# Fitting a minibinder to a YARHG domain

A tryptophan marked one end of the binding site on this target, a YARHG domain-containing protein from Pseudobutyrivibrio xylanivorans. Across the site lay a 70-residue minibinder, making contact through two helices and their connecting loop. All structures and binding effects here were computed, and only experiments could confirm them.

Target sequence: MLKLKTYMEQVRECTDIAVYCYPIYDTDKRYYEASDFSDDPWIIINIAKNEIYARHGYIFTDPDLYDFFMGQLWYVPTVEAEDFDDSVFNEYERANLQLVSQLDKH

Starting binder sequence: SLLEYLEERLDIVFAAYVEVTDIYFAFMYEFAGEVDTDEYKKTIRAIRATHRSLKEEINSLVDQIEEVLQ

Backbone model:
Amino acid sequence: MLKLKTYMEQVRECTDIAVYCYPIYDTDKRYYEASDFSDDPWIIINIAKNEIYARHGYIFTDPDLYDFFMGQLWYVPTVEAEDFDDSVFNEYERANLQLVSQLDKH
Amino acid sequence: SLLEYLEERLDIVFAAYVEVTDIYFAFMYEFAGEVDTDEYKKTIRAIRATHRSLKEEINSLVDQIEEVLQ
Repeated sequence: MLKLKTYMEQVRECTDIAVYCYPIYDTDKRYYEASDFSDDPWIIINIAKNEIYARHGYIFTDPDLYDFFMGQLWYVPTVEAEDFDDSVFNEYERANLQLVSQLDKH
Repeated sequence: SLLEYLEERLDIVFAAYVEVTDIYFAFMYEFAGEVDTDEYKKTIRAIRATHRSLKEEINSLVDQIEEVLQ
């Protein structure tokens, strides 16, 4: 199986491309704090919130969110919203979701 | 060769994808306060369509390269 990031880095010799191949924030691997988002406008915080769902294949019904995530190399829509079960979230994701939901003004 | 053609196309399309991704994020950061305007909506929809089209072309090229390499 060809992994796109590895192929581009090692065979095509592209550099500094990790930011284009992964979610913006590693909300599944570490705890974030409000100060980590202090320079982000609301639309980026909204994306950070929804990335937690998108990492698990959540299919967005909001067309703006769907269109954004469908453009991300890492996003694969697999789970309809009505079938999504938040039991897939780990301890980091649960804490970070609570935080970014408070920061996201809706 | 076919492989060389596909690889050169992938380089071009991936570079375009990177550029459009940068434009997309820069636009969201700069104009976050204007999301309800018709001008913002028109611009973001055009960026999104281009962004998705480039992702789809990348995926197609990767599939074709994997086929050649089997």

Each variant was built on the running best and compared with it.

## The target's 71–73 loop and first helix

Y to D at position 17, together with E to R at position 66, was predicted to weaken binding. On the binder's first helix, Y17 had hydrogen bonded to the backbone of target G71 and L73, whereas the short aspartate only grazed L73. On the second helix, R66 gave up a hydrogen bond to the target's L2 backbone and brought positive charge near its K3. Either change could have hurt.

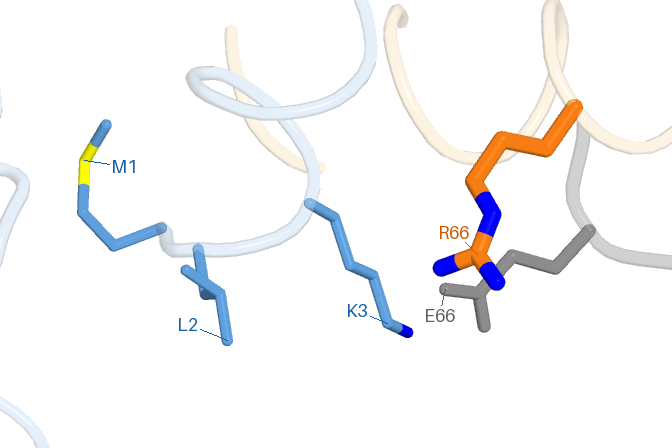
E to R at position 66 near target L2 and K3, with the old side chain gray, the new one orange and the target blue. Here and below, any dashes link polar atoms that lie close in one sampled model; some don't hold up in repeat predictions, and the text doesn't count them.

E to Q at position 7 left predicted binding about the same. Glutamine kept the first helix's hydrogen bond to target Y7 but lost the salt bridge to target R12, suggesting that this charge pair was dispensable.

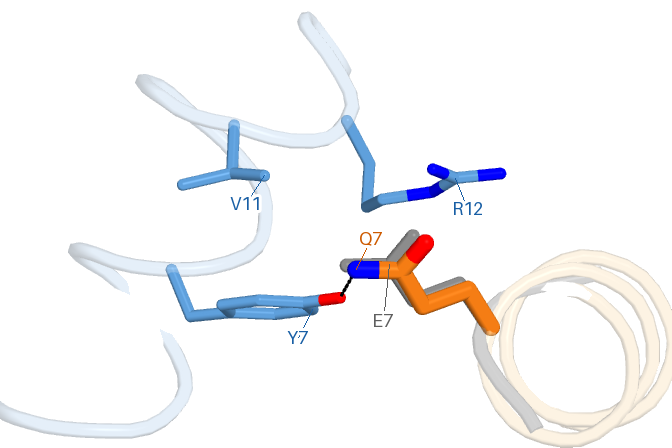
E to Q at position 7, with target Y7, V11 and R12.

With Y to I at position 17 and V to A at position 18, computed binding went down sharply. Both new side chains retained nonpolar contacts, I17 with target L73 and A18 with target Y20. Isoleucine, however, had no hydroxyl to bond with the loop backbone. Losing those bonds was a plausible cost in both variants at position 17, though neither isolated it.

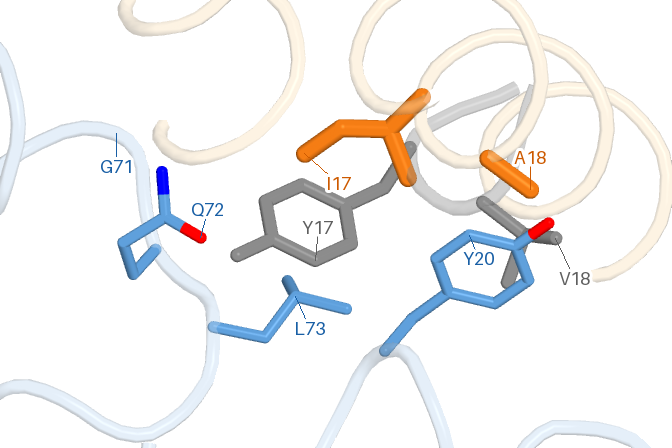
Y to I at position 17 and V to A at position 18, with target Y20 and G71 to L73.

## Around target F68 and W42

D to E at position 36, paired with R to F at position 48, was predicted to strengthen binding. In the binder's loop, E36 just reached target W42, where aspartate had made no steady contact. On the second helix, F48 traded a salt bridge with target D64 for packing against F68, while staying against D67. The mutations could not be credited separately, and both entered the running best.

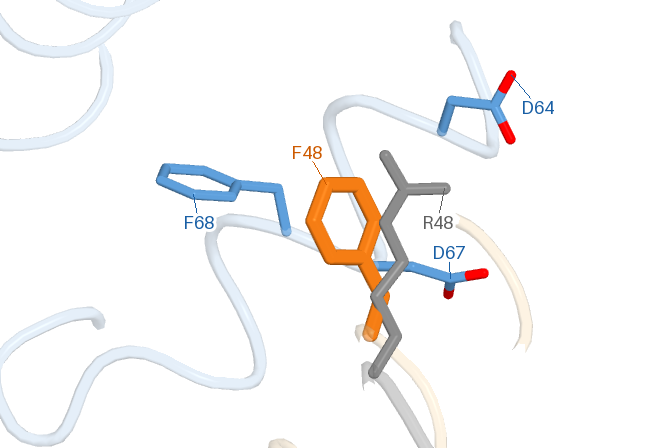
R to F at position 48, with target D64, D67 and F68.

Predicted binding was weaker after A to K at position 32 and E to W at position 36, both in the binder's loop. Alanine had rested on target P41, but lysine only brushed P41 and D39. W36 packed against target W42 and I43, while binder V35 lost its contact with W42. The bulkier pair may have disturbed how the loop sat.

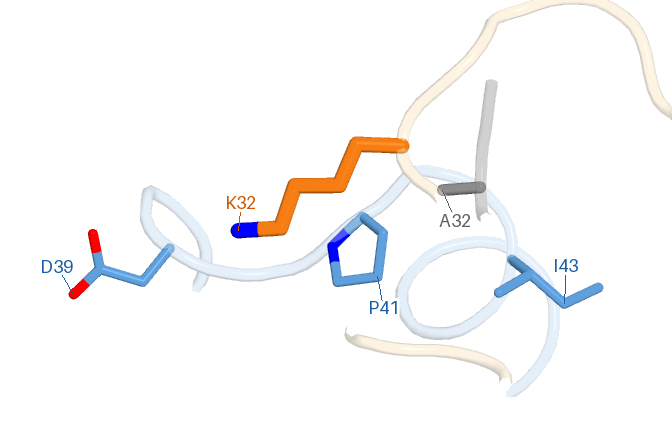
A to K at position 32, with target D39, P41 and I43.

The variant with Y to L at position 24 scored above the running best and replaced it. Leucine, on the first helix, still packed against target F68 but dropped the tyrosine's hydrogen bond to target Q72. A smaller nonpolar side chain may have fitted this aromatic surface better. Farther along the helix, binder L10 and F14 regained contact with target M8.

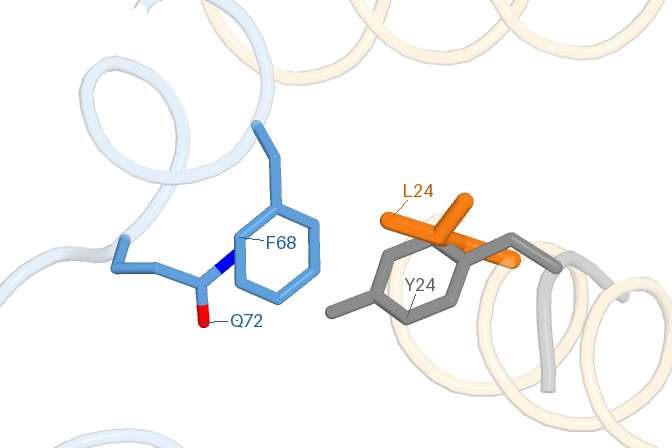
Y to L at position 24, with target F68 and Q72.

F to Y at position 25 plus E to T at position 66 made no clear difference to computed binding. Y25 occupied the same hydrophobic patch of target I24, I44 and F68, with no new hydrogen bond from its hydroxyl. Position 66 only skimmed target K3 before and after. Neither mutation was kept.

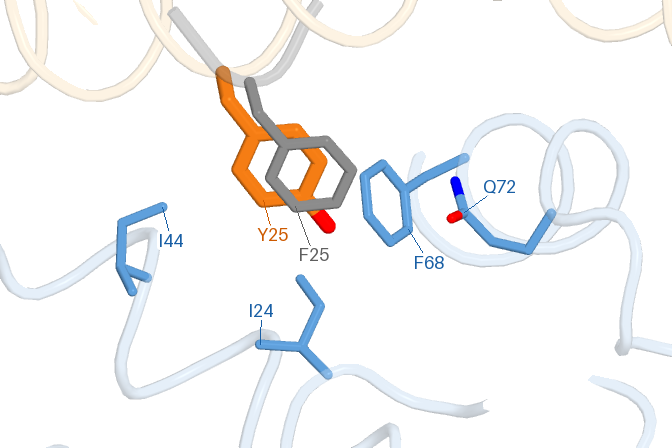
F to Y at position 25, with target I24, I44, F68 and Q72.

## The target's 70–75 backbone and acidic edges

The variant combining R to K at position 45 and K to W at position 55, both on the second helix, scored far below the running best. K45 lost the arginine's salt bridge to target D64. K55 had hydrogen bonded to the backbone of target M70, Q72 and Y75, whereas tryptophan merely lay against G71 and L73. A lysine's ammonium group suits a cluster of backbone carbonyls, so its removal was a likely cost, though position 45 may have contributed.

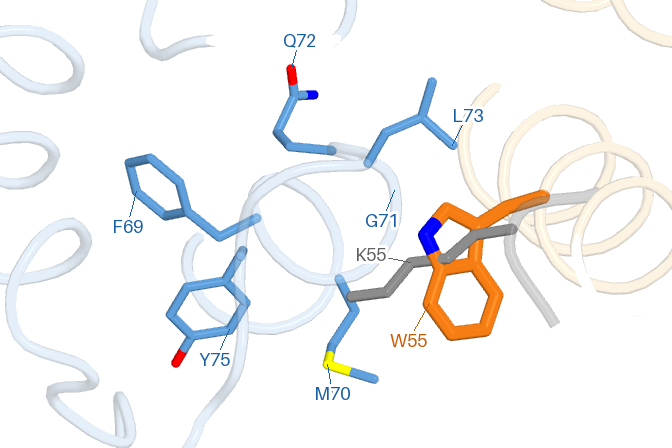
K to W at position 55, with target F69 to L73 and Y75.

Computed binding held steady with Y to W at position 29 and E to M at position 66. At the end of the first helix, W29 kept the packing on target P41 and I44 and added D39 and D40, but lost the hydrogen bond to D40, perhaps an even trade. M66 exchanged a glancing contact with target K3 for one with Y7. The running best stayed.

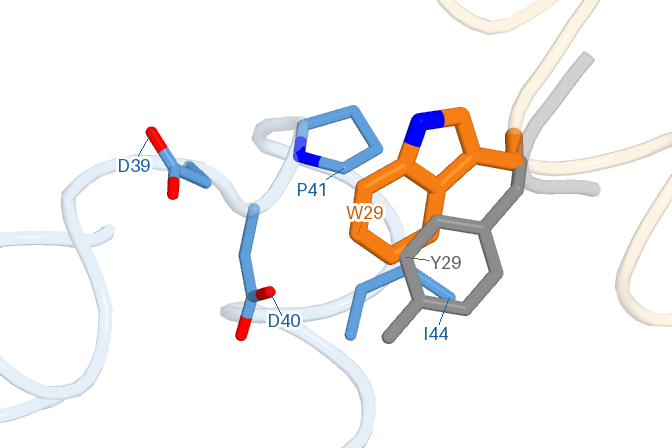
Y to W at position 29, with target D39, D40, P41 and I44.

F to V at position 48 scored level with the running best. Valine no longer reached target D64 but still touched D67 and F68, so an aromatic ring appeared unnecessary here.

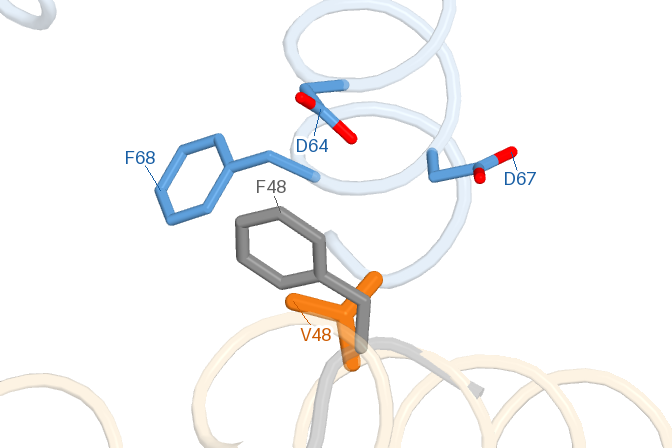
F to V at position 48, with target D64, D67 and F68.

## Target R12 and the outlying contacts

E to Y at position 7, alongside L to F at position 10, was predicted to weaken binding. The new tyrosine gained packing on target V11 but lost the hydrogen bond to target Y7 and the salt bridge to R12. F10 added target L4 to its contacts, while binder F14 lost target M8. Two new rings may have crowded this stretch, since glutamine at position 7 had lost the salt bridge without penalty.

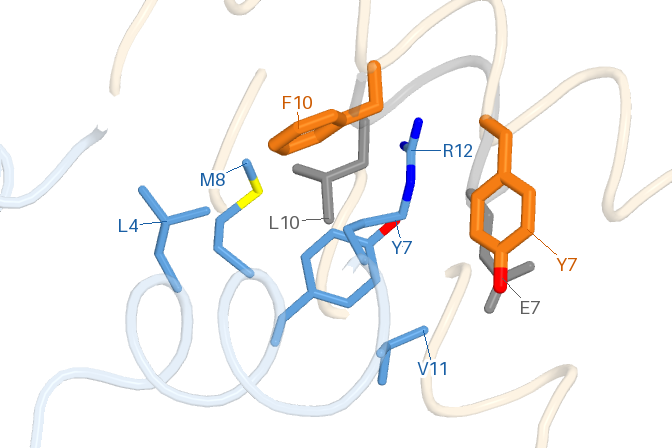
E to Y at position 7 and L to F at position 10, with target L4, Y7, M8, V11 and R12.

V to A at position 18 with V to I at position 35 left computed binding essentially unchanged. A18 still met target Y20, and I35 packed more fully on target W42. Neither was retained, but the tolerance of A18 pointed toward position 17 as the source of the earlier sharp drop.

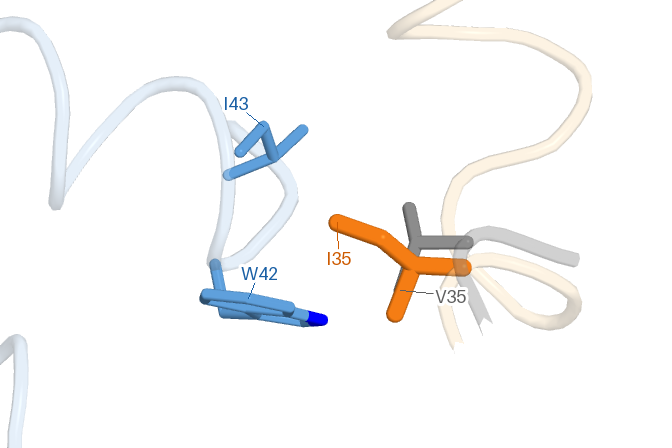
V to I at position 35, with target W42 and I43.

Predicted binding was similar with E to R at position 7 and K to R at position 55. R7 still touched target Y7 but lost the glutamate's polar contacts. R55 preserved the hydrogen bonds to the backbone of target M70, Q72 and Y75, supporting the idea that this spot favored a long, positively charged donor. The running best was unchanged.

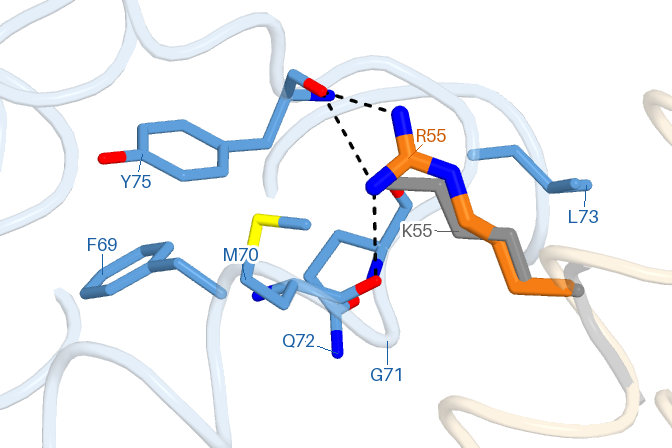
K to R at position 55, with target F69 to L73 and Y75.

## Beside target D67 and the L4–M8 patch

F to N at position 48 neither raised nor lowered computed binding appreciably. Asparagine touched only target D67, so even the F68 contact seemed optional at this position. The earlier gain may have come from removing arginine or from binder E36, which the contacts could not settle.

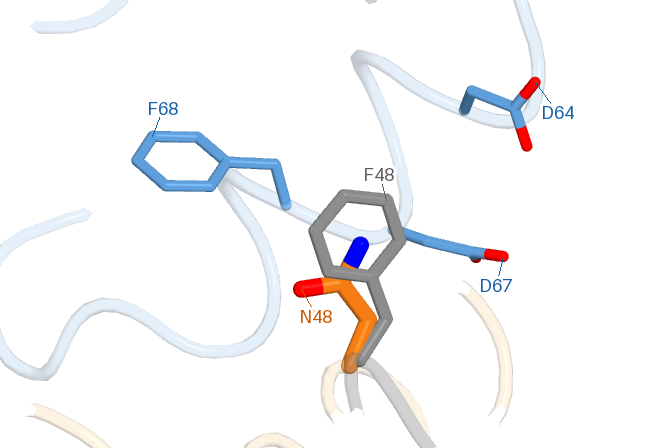
F to N at position 48, with target D64, D67 and F68.

I to M at position 58 scored about even with the running best. On the second helix, methionine kept contact with target L4 but lost L73. Binder D22 also lost its hydrogen bond to target Y20, and binder Y17 its bond to the L73 backbone, so those particular bonds did not appear essential.

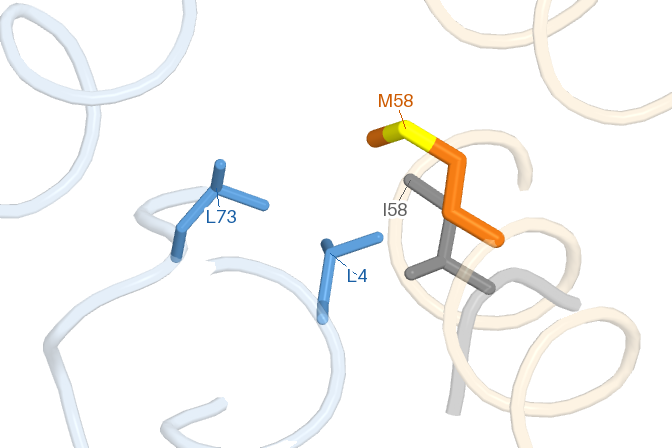
I to M at position 58, with target L4 and L73.

After D to Y at position 11, predicted binding stayed much the same. Tyrosine packed against target R12 in place of a salt bridge. Binder E7 lost its pairing with R12 too, but binder E8 formed one, possibly compensating.

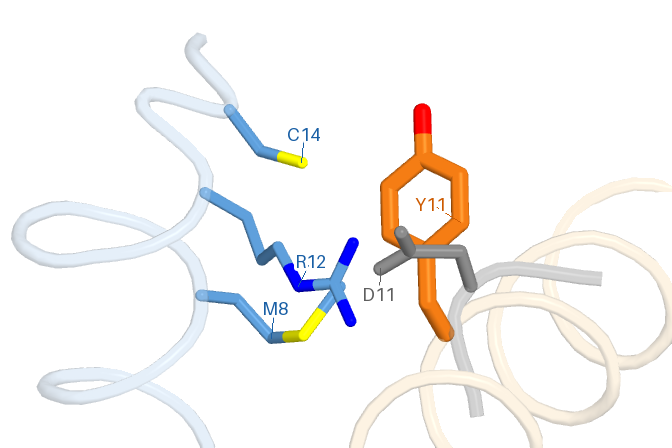
D to Y at position 11, with target M8, R12 and C14.

F to R at position 14 had no clear effect on computed binding. Arginine preserved the packing on target M8 and I17 and formed a salt bridge with D16, but also approached the positive R12. Attraction and repulsion may have cancelled.

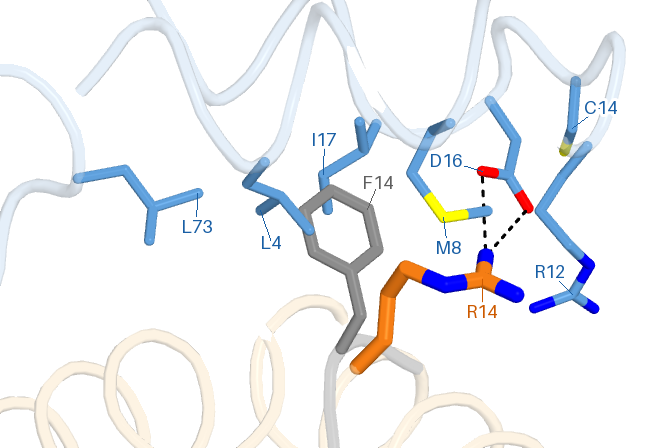
F to R at position 14, with target M8, R12, D16 and I17.

V to L at position 62 also scored on a par with the running best. Near the end of the second helix, leucine turned a marginal contact with target L4 into packing, apparently too small a gain to matter.

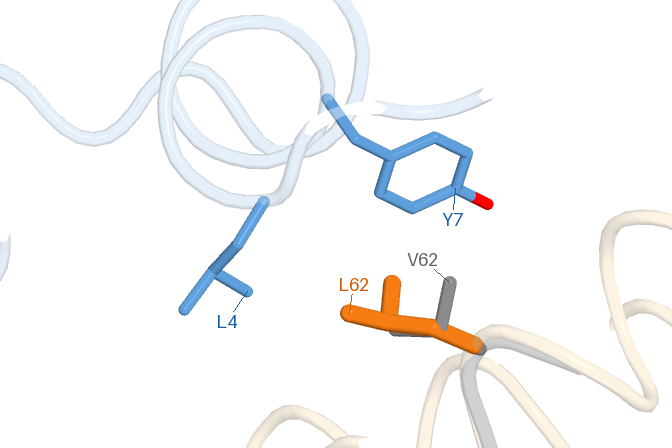
V to L at position 62, with target L4 and Y7.

## The interface as a whole

The best design carried Y to L at position 24, D to E at position 36 and R to F at position 48. Its predicted binding was much stronger than the starting binder's, and its interface was modelled with confidence.

Final binder sequence: SLLEYLEERLDIVFAAYVEVTDILFAFMYEFAGEVETDEYKKTIRAIFATHRSLKEEINSLVDQIEEVLQ

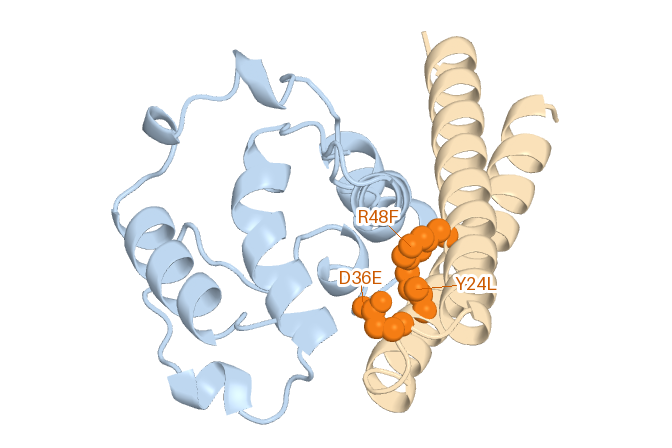
The final complex, with the target pale blue, the binder pale orange and the side chains that differ from the start as orange spheres.

The predictions favored a nonpolar center, with binder L24, F25 and M28 covering the target surface formed by I24, I43, I44, I47 and F68. Leucine at position 24 was the only mutation to improve predicted binding alone, and position 25 accommodated either F or Y. Beside this patch, the target's 70–75 backbone appeared to want hydrogen bond donors: tyrosine at binder position 17, and lysine or arginine at 55.

Binder position 48 accepted F, V or N, while the contacts around target R12 tolerated several changes of charge. The predictions argued against removing the donors at 17 or 55, enlarging loop positions 32 and 36 together, or placing aromatic rings at both 7 and 10, although each of those warnings came from paired mutations.